# Fitting a nanobody to a Microbacterium winged helix protein

The target is a winged helix DNA-binding domain-containing protein from Microbacterium, possibly just one domain of it. All structures and binding outcomes here come from computer models, and none is measured.

Target sequence: MSDVARFLPLSHRSPDDVTTPDRRAQIAALLALAAPVFDAASSDRRRAFLDEAGLSRDIGGGAALGEVADEIAQGRRRSIRELTAVTRAYLGLPGDRPPLPFDIAGAVALAAGAKAPFARRAAIAGHTVRATDAGWTFGRGPEISASADDIVAFLTGVSDTPPRRTRIS

Starting nanobody: QVQLVETGGGLVQPGGSLRLSCTASGFTFEIYITTWYRQAPGKQRELVAVIVAASGYTNYTDSVRGRFTISRDNTKNMVYLQMNSLKPEDTAVYYCNVGSLGSWGQGTQVTVSS

A model of the two together, with the target as the first chain:
């Protein structure tokens, strides 16, 4: 076998690939998860979702969300900022939506923790933040915890309920 | 219009395995997002797994993570759901869905009972 590049670690990737992760797949997956709830919603709720997600120009509020997801998966590269916007919109859907995929929740929580308004960053500063239902943590210090959805909702401003001190049992 | 056909369902004992297949006419799975959903009697349809064709990204609902695997065979234009360690709670009709399709097919019944 001579295709060693396919099995090498990240060092075989271009510098742009390493420094600018592409979030297309995660956004597309999240929209596919949202679609049953979105497609059944009123036109006002569908519009609100698209505005929050930064997708109003893509489909105008009347098209099936699965079509948008397919277009995104096949389109241009997408940023963590774009994934965060879609994640905020997703968290605003009714509670019968699936929980955020753990990798999406982790990526958004980390990015939002760095960019959130000072008060929200201060609420987590000096703590280890643990997602009780997911396999990720970040930060250092005494542990605070919540579900992955709740952590992301707090850090992105969807909820005002911060993670709480982890009970030691 | 594209039609999806689910196969591979059946009756199995707890702890057993089944492999569901999703096939389609008129497009290839290489360009589309495919999801598996399930619906138990009296319950809402729920997501089971998703695969994004362009990257191979996969994800699962918590109740099946580690037991179910979604995959794609581009040479056969097939999407699969491998279900291991089946539990009575997995009993449902299973549906595949591809991107922009707006309707649900007939699905395939999976029944897990002792």
């Amino acid at each position: 076998m001579s295709d060693v590049a396919r099995f090498l670690p990240l060092s075989h990737r271009s510098p742009d690939d390493v420094t600018t992760p592409d979030r297309r797949a995660q956004i597309a997956a999240l929209l596919a998860l949202a679609a049953p709830v979105f497609d059944a919603a009123s036109s006002d709720r569908r519009r609100a979702f698209l505005d929050e997600a930064g997708l109003s120009r893509d489909i105008g509020g009347g098209a099936a969300l699965g079509e948008v997801a397919d277009e995104i998966a096949q389109g241009r590269r997408r940023s963590i900022r774009e994934l965060t916007a879609v994640t905020r919109a997703y968290l605003g859907l009714p509670g019968d939506r699936p929980p955020l995929p753990f990798d999406i929740a982790g990526a958004v929580a980390l990015a939002a923790g760095a960019k959130a308004p000072f008060a929200r960053r201060a609420a987590i500063a000096g703590h280890t933040v643990r997602a009780t239902d997911a396999g990720w943590t970040f930060g250092r210090g005494p542990e605070i915890s919540a579900s992955a959805d709740d952590i992301v909702a707090f850090l992105t401003g969807v909820s005002d309920t911060p993670p709480r001190r982890t009970r030691i049992s | 219009q594209v039609q999806l056909v689910e196969t591979g369902g059946g009756l199995v004992q707890p702890g057993g395995s089944l492999r569901l297949s999703c096939t389609a006419s008129g497009f290839t799975f290489e360009i589309y997002i495919t999801t598996w959903y399930r619906q138990a009697p009296g319950k809402q349809r729920e997501l089971v797994a998703v695969i994004v064709a362009a990257s191979g990204y996969t994800n699962y609902t918590d109740s099946v993570r580690g037991r179910f695997t979604i995959s794609r065979d581009n040479t056969k234009n097939m999407v699969y759901l491998q279900m291991n360690s089946l539990k009575p709670e997995d009993t449902a009709v299973y549906y595949c869905n591809v991107g922009s399709l707006g309707s649900w097919g007939q699905g395939t019944q999976v029944t897990v009972s002792s």

Numbering runs sequentially along each chain, without an antibody scheme.

The nanobody starts against a largely helical surface. In CDR1, Tyr32 rests on the target's Asp70, and Ile33 on its Ala28 and Ala69. In CDR2, Val52 and Tyr57 cover the target's Ala25 and Ala29, while Tyr57 and Asn59 hydrogen bond to its Asp103. CDR3's Ser100 makes a backbone hydrogen bond to Asp70, and framework residues reach the target's Leu33, Pro98 and Phe102.

Each variant carries substitutions in the nanobody and is compared with the parent, the best design so far.

## 1. Ile33 to Thr

Assessed with Ile33 changed to Thr, the binder is predicted to fall far below the parent. Isoleucine lies against the target's Ala28 and Ala69, whereas the variant finds no reliable pose. A smaller, more polar side chain may cover those methyl groups poorly in this setting.

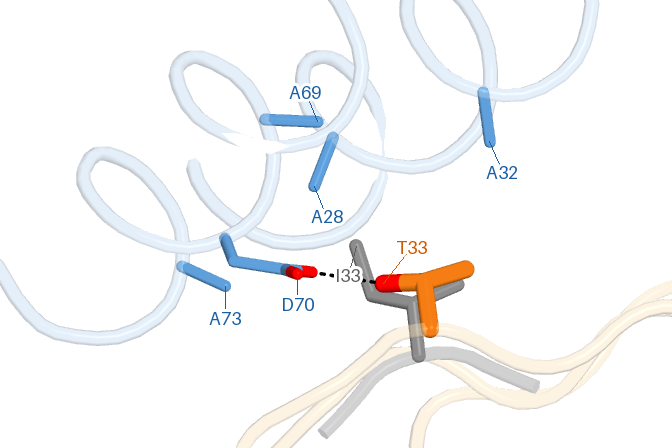
Ile33 to Thr near the target's Ala28, Ala69 and Asp70, with the old side chain gray, the new one orange and target residues blue. Here and below, any dashes link polar atoms that lie close in one sampled model; the text follows the consensus of the predictions, so the two can differ.

## 2. Ile33 to Met, Tyr57 to Arg, Gly99 to Arg

After Ile33 to Met, Tyr57 to Arg and Gly99 to Arg, the binder likely binds far more loosely. No convincing complex emerges. Two well-connected side chains change, and a bulky charge replaces a CDR3 glycine that only grazes the target, so blame cannot be assigned.

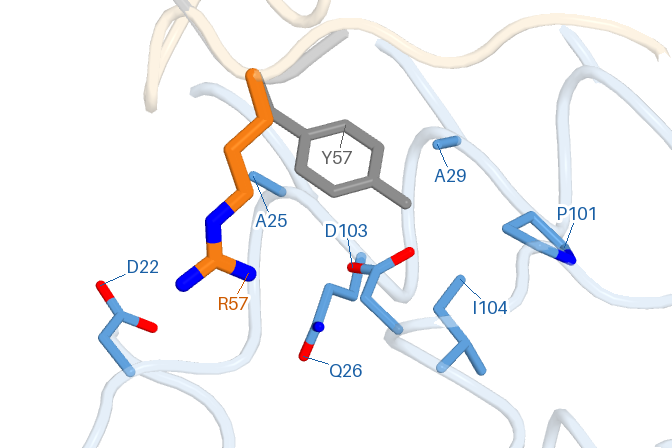
Tyr57 to Arg, overlaid on the earlier pose, near the target's Ala25, Gln26 and Asp103.

## 3. Ile31 to Val, Tyr57 to Phe

My guess is that Ile31 to Val with Tyr57 to Phe greatly weakens binding. The model cannot place this variant confidently. Ile31 has no stable contact to lose, which points tentatively to position 57: phenylalanine keeps the ring but lacks a hydroxyl to offer the target's Asp103.

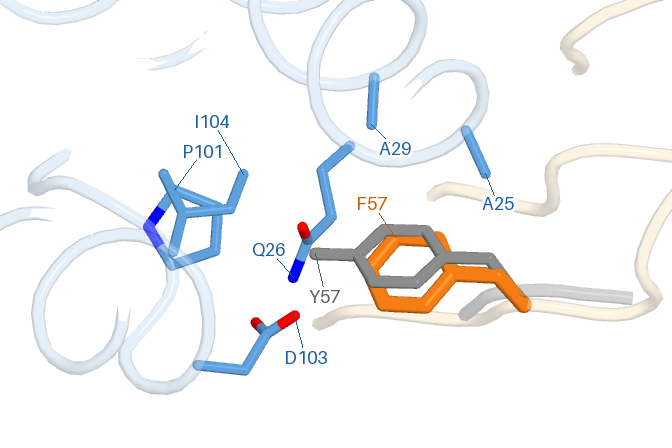
Tyr57 to Phe, overlaid on the earlier pose, near the target's Ala29 and Asp103.

## 4. Ile33 to Val, Val50 to Ile, Val52 to Met

With Ile33 to Val, Val50 to Ile and Val52 to Met in place, the binder appears in the model to trail the parent badly. Its placement becomes uncertain. The original residues all lie on or near the target's alanine-rich helix, whose low relief may tolerate little reshaping of the side chains above it.

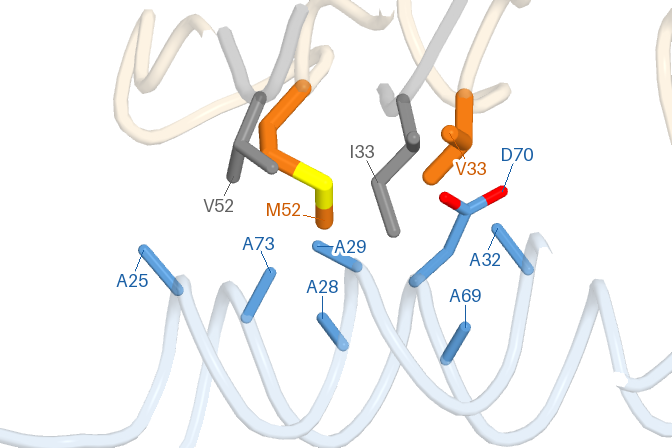
Val52 to Met and Ile33 to Val near the target's Ala25, Ala28 and Ala29.

## 5. Tyr32 to His

Assessed with Tyr32 changed to His, the binder is predicted to outperform the parent. Histidine keeps the contact with the target's Asp70 and adds Gln74, so its compact polar ring may suit this polar patch better. Elsewhere, the binder's Trp104 meets the target's Pro36, while Val52 leaves Ala25. His32 is carried forward.

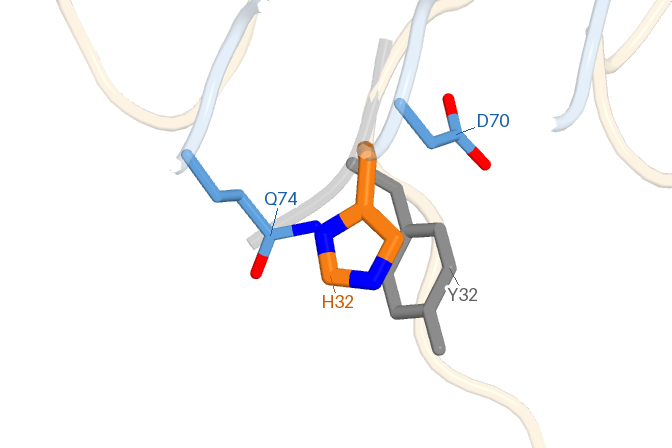
Tyr32 to His beside the target's Asp70 and Gln74.

## 6. Val50 to Leu, Ser55 to Val, Tyr57 to Arg

After Val50 to Leu, Ser55 to Val and Tyr57 to Arg, the binder likely binds much more weakly. It has no dependable pose. In the parent, Val50 touches the target's Ala29 and Leu33, and Ser55 brushes Ala25. Arginine could pair with the target's Asp103, but may replace tyrosine's flat packing surface poorly; its effect is not isolated.

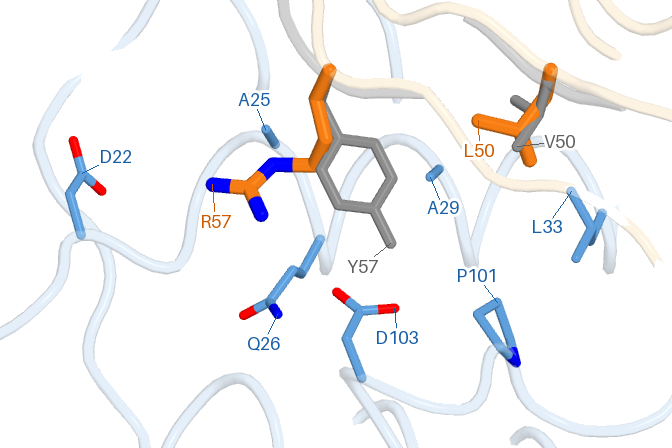
Tyr57 to Arg and Val50 to Leu, overlaid on the earlier pose, near the target's Ala29, Leu33 and Asp103.

## 7. Ile33 to Gly, Gly99 to Arg

My guess is that Ile33 to Gly with Gly99 to Arg sharply weakens binding. The pose is again unresolved. Glycine removes the side chain covering the target's Ala28 and Ala69, while arginine may be too large for the space near its Gly66. Either could be responsible.

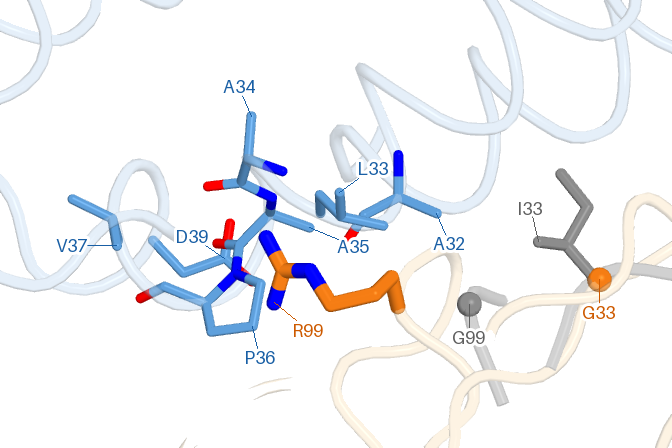
Gly99 to Arg and Ile33 to Gly, overlaid on the earlier pose, near the target's Ala32, Ala35 and Pro36.

## 8. Phe29 to Leu, Tyr57 to Ile, Gly99 to Ala

With Phe29 to Leu, Tyr57 to Ile and Gly99 to Ala in place, predicted binding falls far short of the parent's. No trustworthy arrangement appears. The binder's Phe29 and Gly99 make little or no contact, so the likeliest cause is isoleucine, which has neither tyrosine's ring nor a polar group for the target's Asp103.

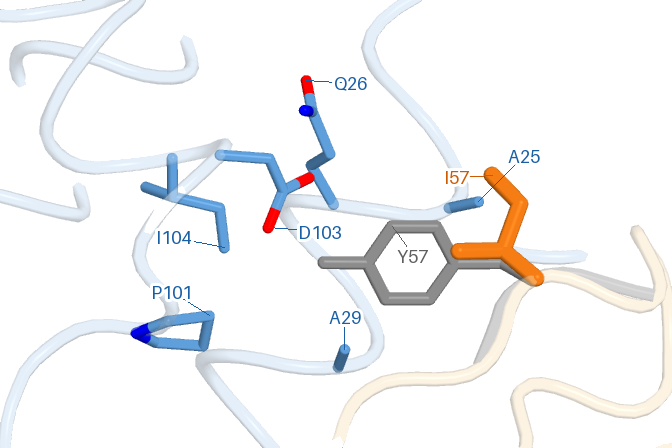
Tyr57 to Ile, overlaid on the earlier pose, near the target's Ala25, Ala29 and Asp103.

## 9. Ile33 to Thr, Gly99 to Asn

Assessed with Ile33 to Thr and Gly99 to Asn, the binder is predicted to perform like the parent. Thr33 trades alanine packing for backbone and side-chain hydrogen bonds to the target's Asp70. Asn99 bonds to the backbone of the target's Ala32 and touches its Ala35. The binder's His32 now bonds to Asp70, and Ile31 to Gln74.

Packing by the binder's His32, Val50 and Trp104 is lost, perhaps cancelling those gains, and the parent stays. Thr33 fares much better than in variant 1, suggesting that it depends on His32, Asn99 or both.

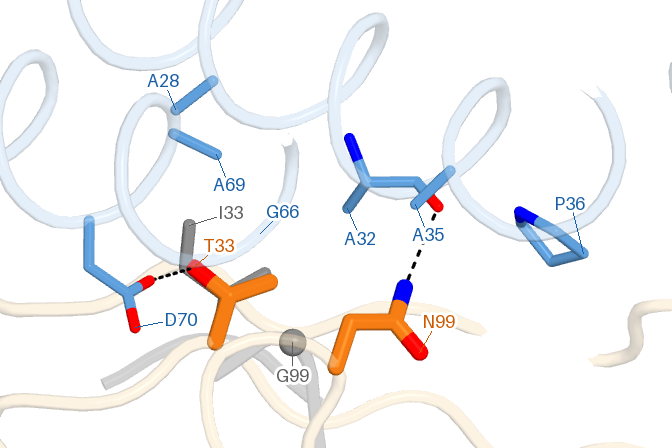
Ile33 to Thr and Gly99 to Asn near the target's Ala32, Ala35 and Asp70.

## 10. Phe29 to Leu, His32 to Tyr

After Phe29 to Leu and His32 to Tyr, the binder likely binds far more loosely. Histidine's contacts with the target's Asp70 and Gln74 give way to an uncertain pose. The reversal undoes an earlier gain, but the starting design docks with Tyr32, so Leu29 may contribute in this combination.

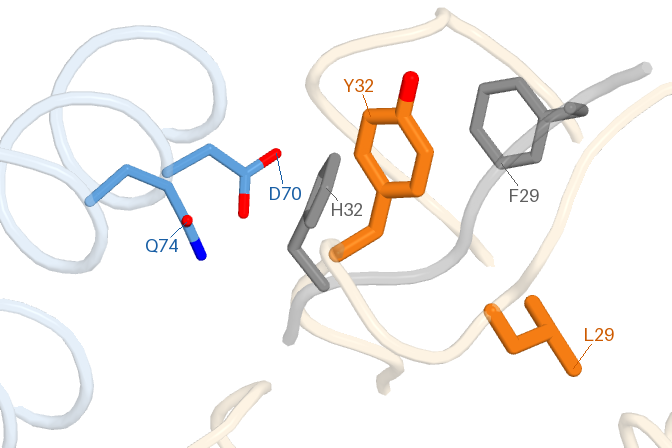
His32 to Tyr and Phe29 to Leu, with the target's Asp70 and Gln74.

## 11. Ala54 to Gly

My guess is that Ala54 to Gly weakens binding severely. The alanine only skims the target's Ala73, so contacts do not explain why the variant lacks a clear pose. Glycine may make CDR2 too flexible.

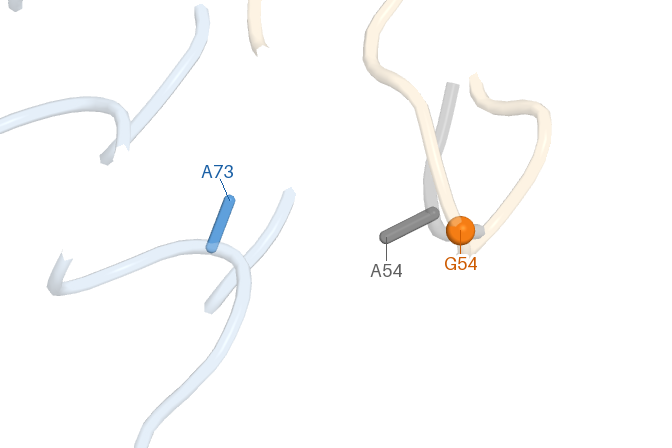
Ala54 to Gly, overlaid on the earlier pose, near the target's Ala73.

## 12. Tyr57 to Glu

With Tyr57 changed to Glu, the modelled binder appears to underperform the parent by a wide margin. It does not dock convincingly, and here position 57 alone is responsible. Glutamate removes the ring lying across the target's Ala25, Gln26 and Ala29, and probably repels its Asp103.

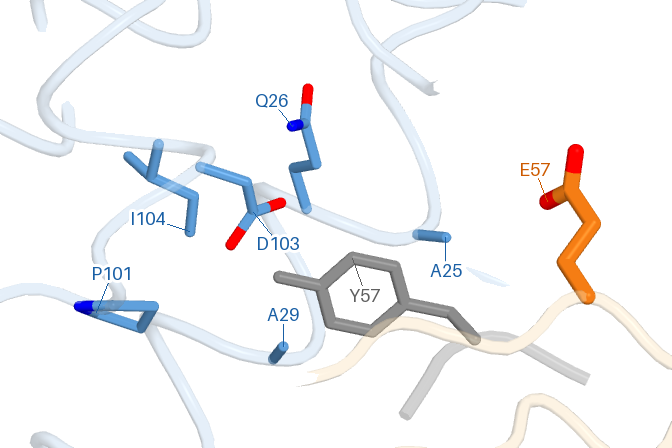
Tyr57 to Glu near the target's Ala25, Gln26, Ala29 and Asp103.

## 13. Ile33 to Val, Tyr57 to Leu

Assessed with Ile33 to Val and Tyr57 to Leu, the binder is predicted to do far worse than the parent. No credible pose results. Both replacements are hydrophobic, but valine has less reach toward the target's alanines, and leucine's side chain cannot hydrogen bond to its Asp103.

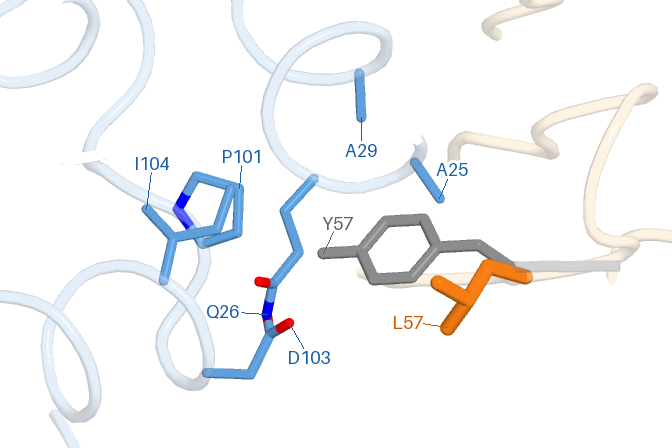
Tyr57 to Leu, overlaid on the earlier pose, near the target's Ala29 and Asp103.

## 14. Ile33 to Thr, Gly56 to Ser, Gly99 to Asn

After Ile33 to Thr, Gly56 to Ser and Gly99 to Asn, the binder likely binds much tighter. As in variant 9, Thr33 and His32 hydrogen bond to the target's Asp70, Ile31 engages its Gln74, and the same packing is lost. This time Asn99 rests on the target's Gly66 and bonds to its backbone.

Only Ser56 separates the two variants, yet it makes no lasting target contact. It may help indirectly by restricting CDR2's shape. All three substitutions are carried forward.

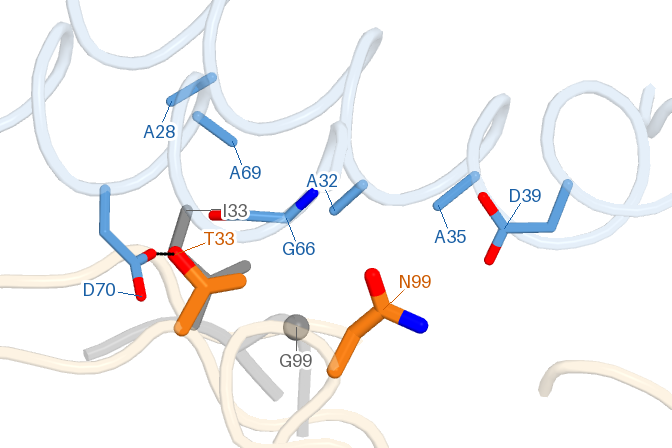
Ile33 to Thr and Gly99 to Asn near the target's Ala32, Gly66 and Asp70.

## 15. Phe29 to Leu, Thr35 to Ile

My guess is that Phe29 to Leu with Thr35 to Ile strengthens binding. Ile35 reaches the target's Ala32, where threonine makes no stable contact, while the binder's position 29 stays off the interface. Hydrogen bonds from Asn59 to the target's Asp103 and from Asn99 to its Gly66 disappear. The added hydrophobic contact plausibly compensates, though neither substitution is isolated. Both join the parent.

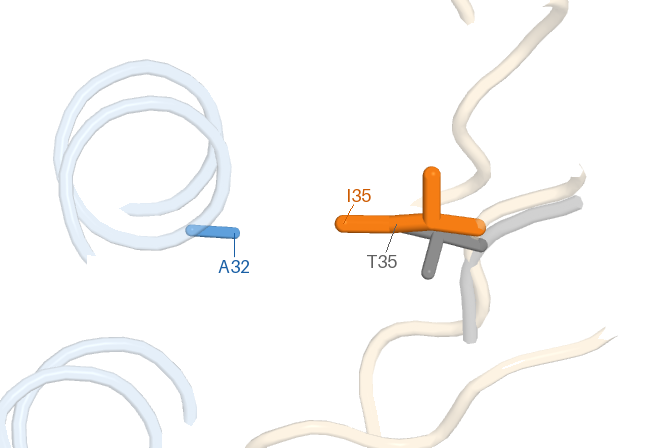
Thr35 to Ile beside the target's Ala32.

## 16. Ser100 to Arg

With Ser100 changed to Arg, the binder appears in the model to underperform the parent. Serine nestles against the target's Gly66 and Glu67 and hydrogen bonds to Asp70. Despite those acidic neighbors, arginine holds no contact, perhaps because it is too long for the spot. The binder's Asn99 gains packing on Gly66, but Leu47 loses the target's Pro98. Serine stays.

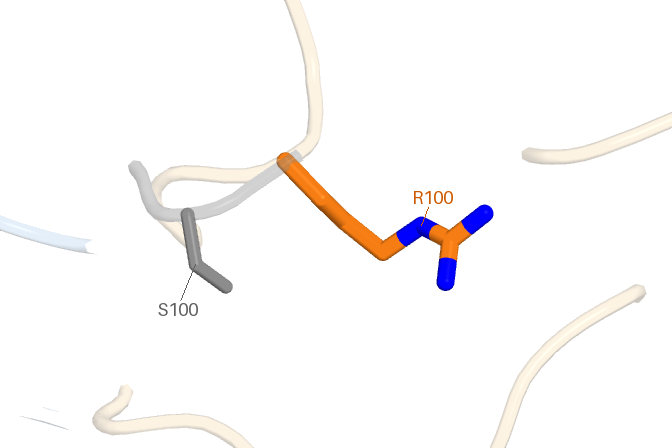
Ser100 to Arg, with the old binder overlaid on the new pose and no target residue close enough to draw.

## 17. Asn59 to Trp

Assessed with Asn59 changed to Trp, the binder is predicted to match the parent. Asparagine touches the target's Pro101, and the larger ring extends to its Leu33 and Pro98. However, the binder's Ile35 leaves the target's Ala32 and Arg65 leaves Phe102, apparently offsetting the gain. Asparagine stays.

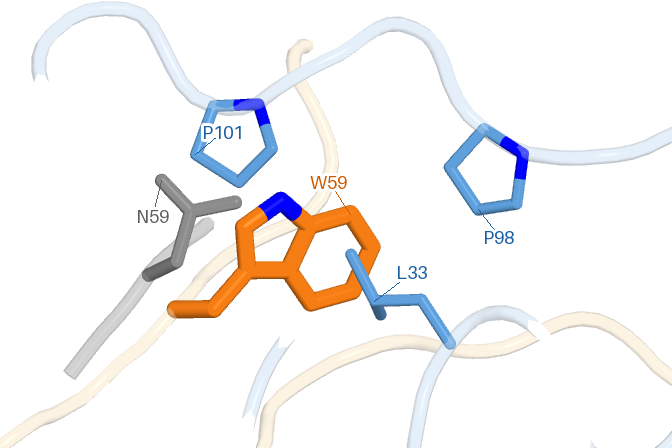
Asn59 to Trp near the target's Leu33, Pro98 and Pro101.

## What this target wants

The best design is variant 15, carrying Leu29, His32, Thr33, Ile35, Ser56 and Asn99. Its interface is confidently modelled, and it is predicted to bind far better than the start.

Final nanobody: QVQLVETGGGLVQPGGSLRLSCTASGFTLEIHTTIWYRQAPGKQRELVAVIVAASSYTNYTDSVRGRFTISRDNTKNMVYLQMNSLKPEDTAVYYCNVNSLGSWGQGTQVTVSS

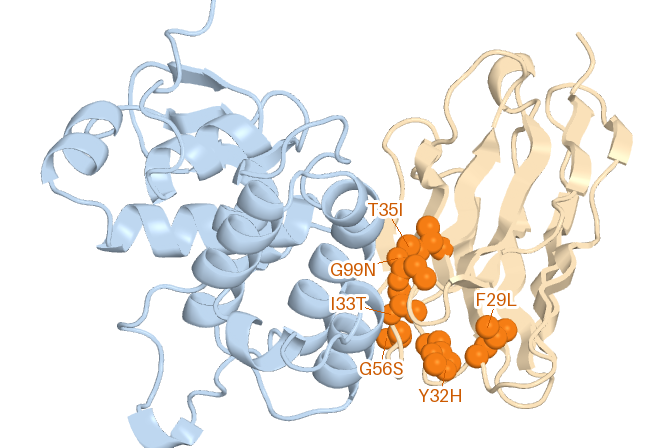
The final complex, with the target pale blue, the binder pale orange and side chains that differ from the start as orange spheres.

The predictions favor compact polar side chains around the target's Asp70. The binder's His32, Thr33 and Ser100 all hydrogen bond to it, while Ile31's backbone bonds to Gln74. Thr33 is favored only in company, alongside His32 and Asn99, which in the final model bonds to the backbone of the target's Ala32.

Over the target's alanine-rich helix and nearby prolines, the models favor hydrophobic cover from the binder's Ile35, Leu47 and Val52. They also favor tyrosine at 57, which combines a flat ring with a hydrogen bond to the target's Asp103. Every variant replacing it fares far worse, although only glutamate is tested alone.

The predictions argue against replacing Tyr57, putting glycine at 54 or putting arginine at 100, and extra bulk at 59 brings no net gain. They prefer serine to glycine at 56, suggesting that loop shape matters even where a residue makes no steady contact with the target.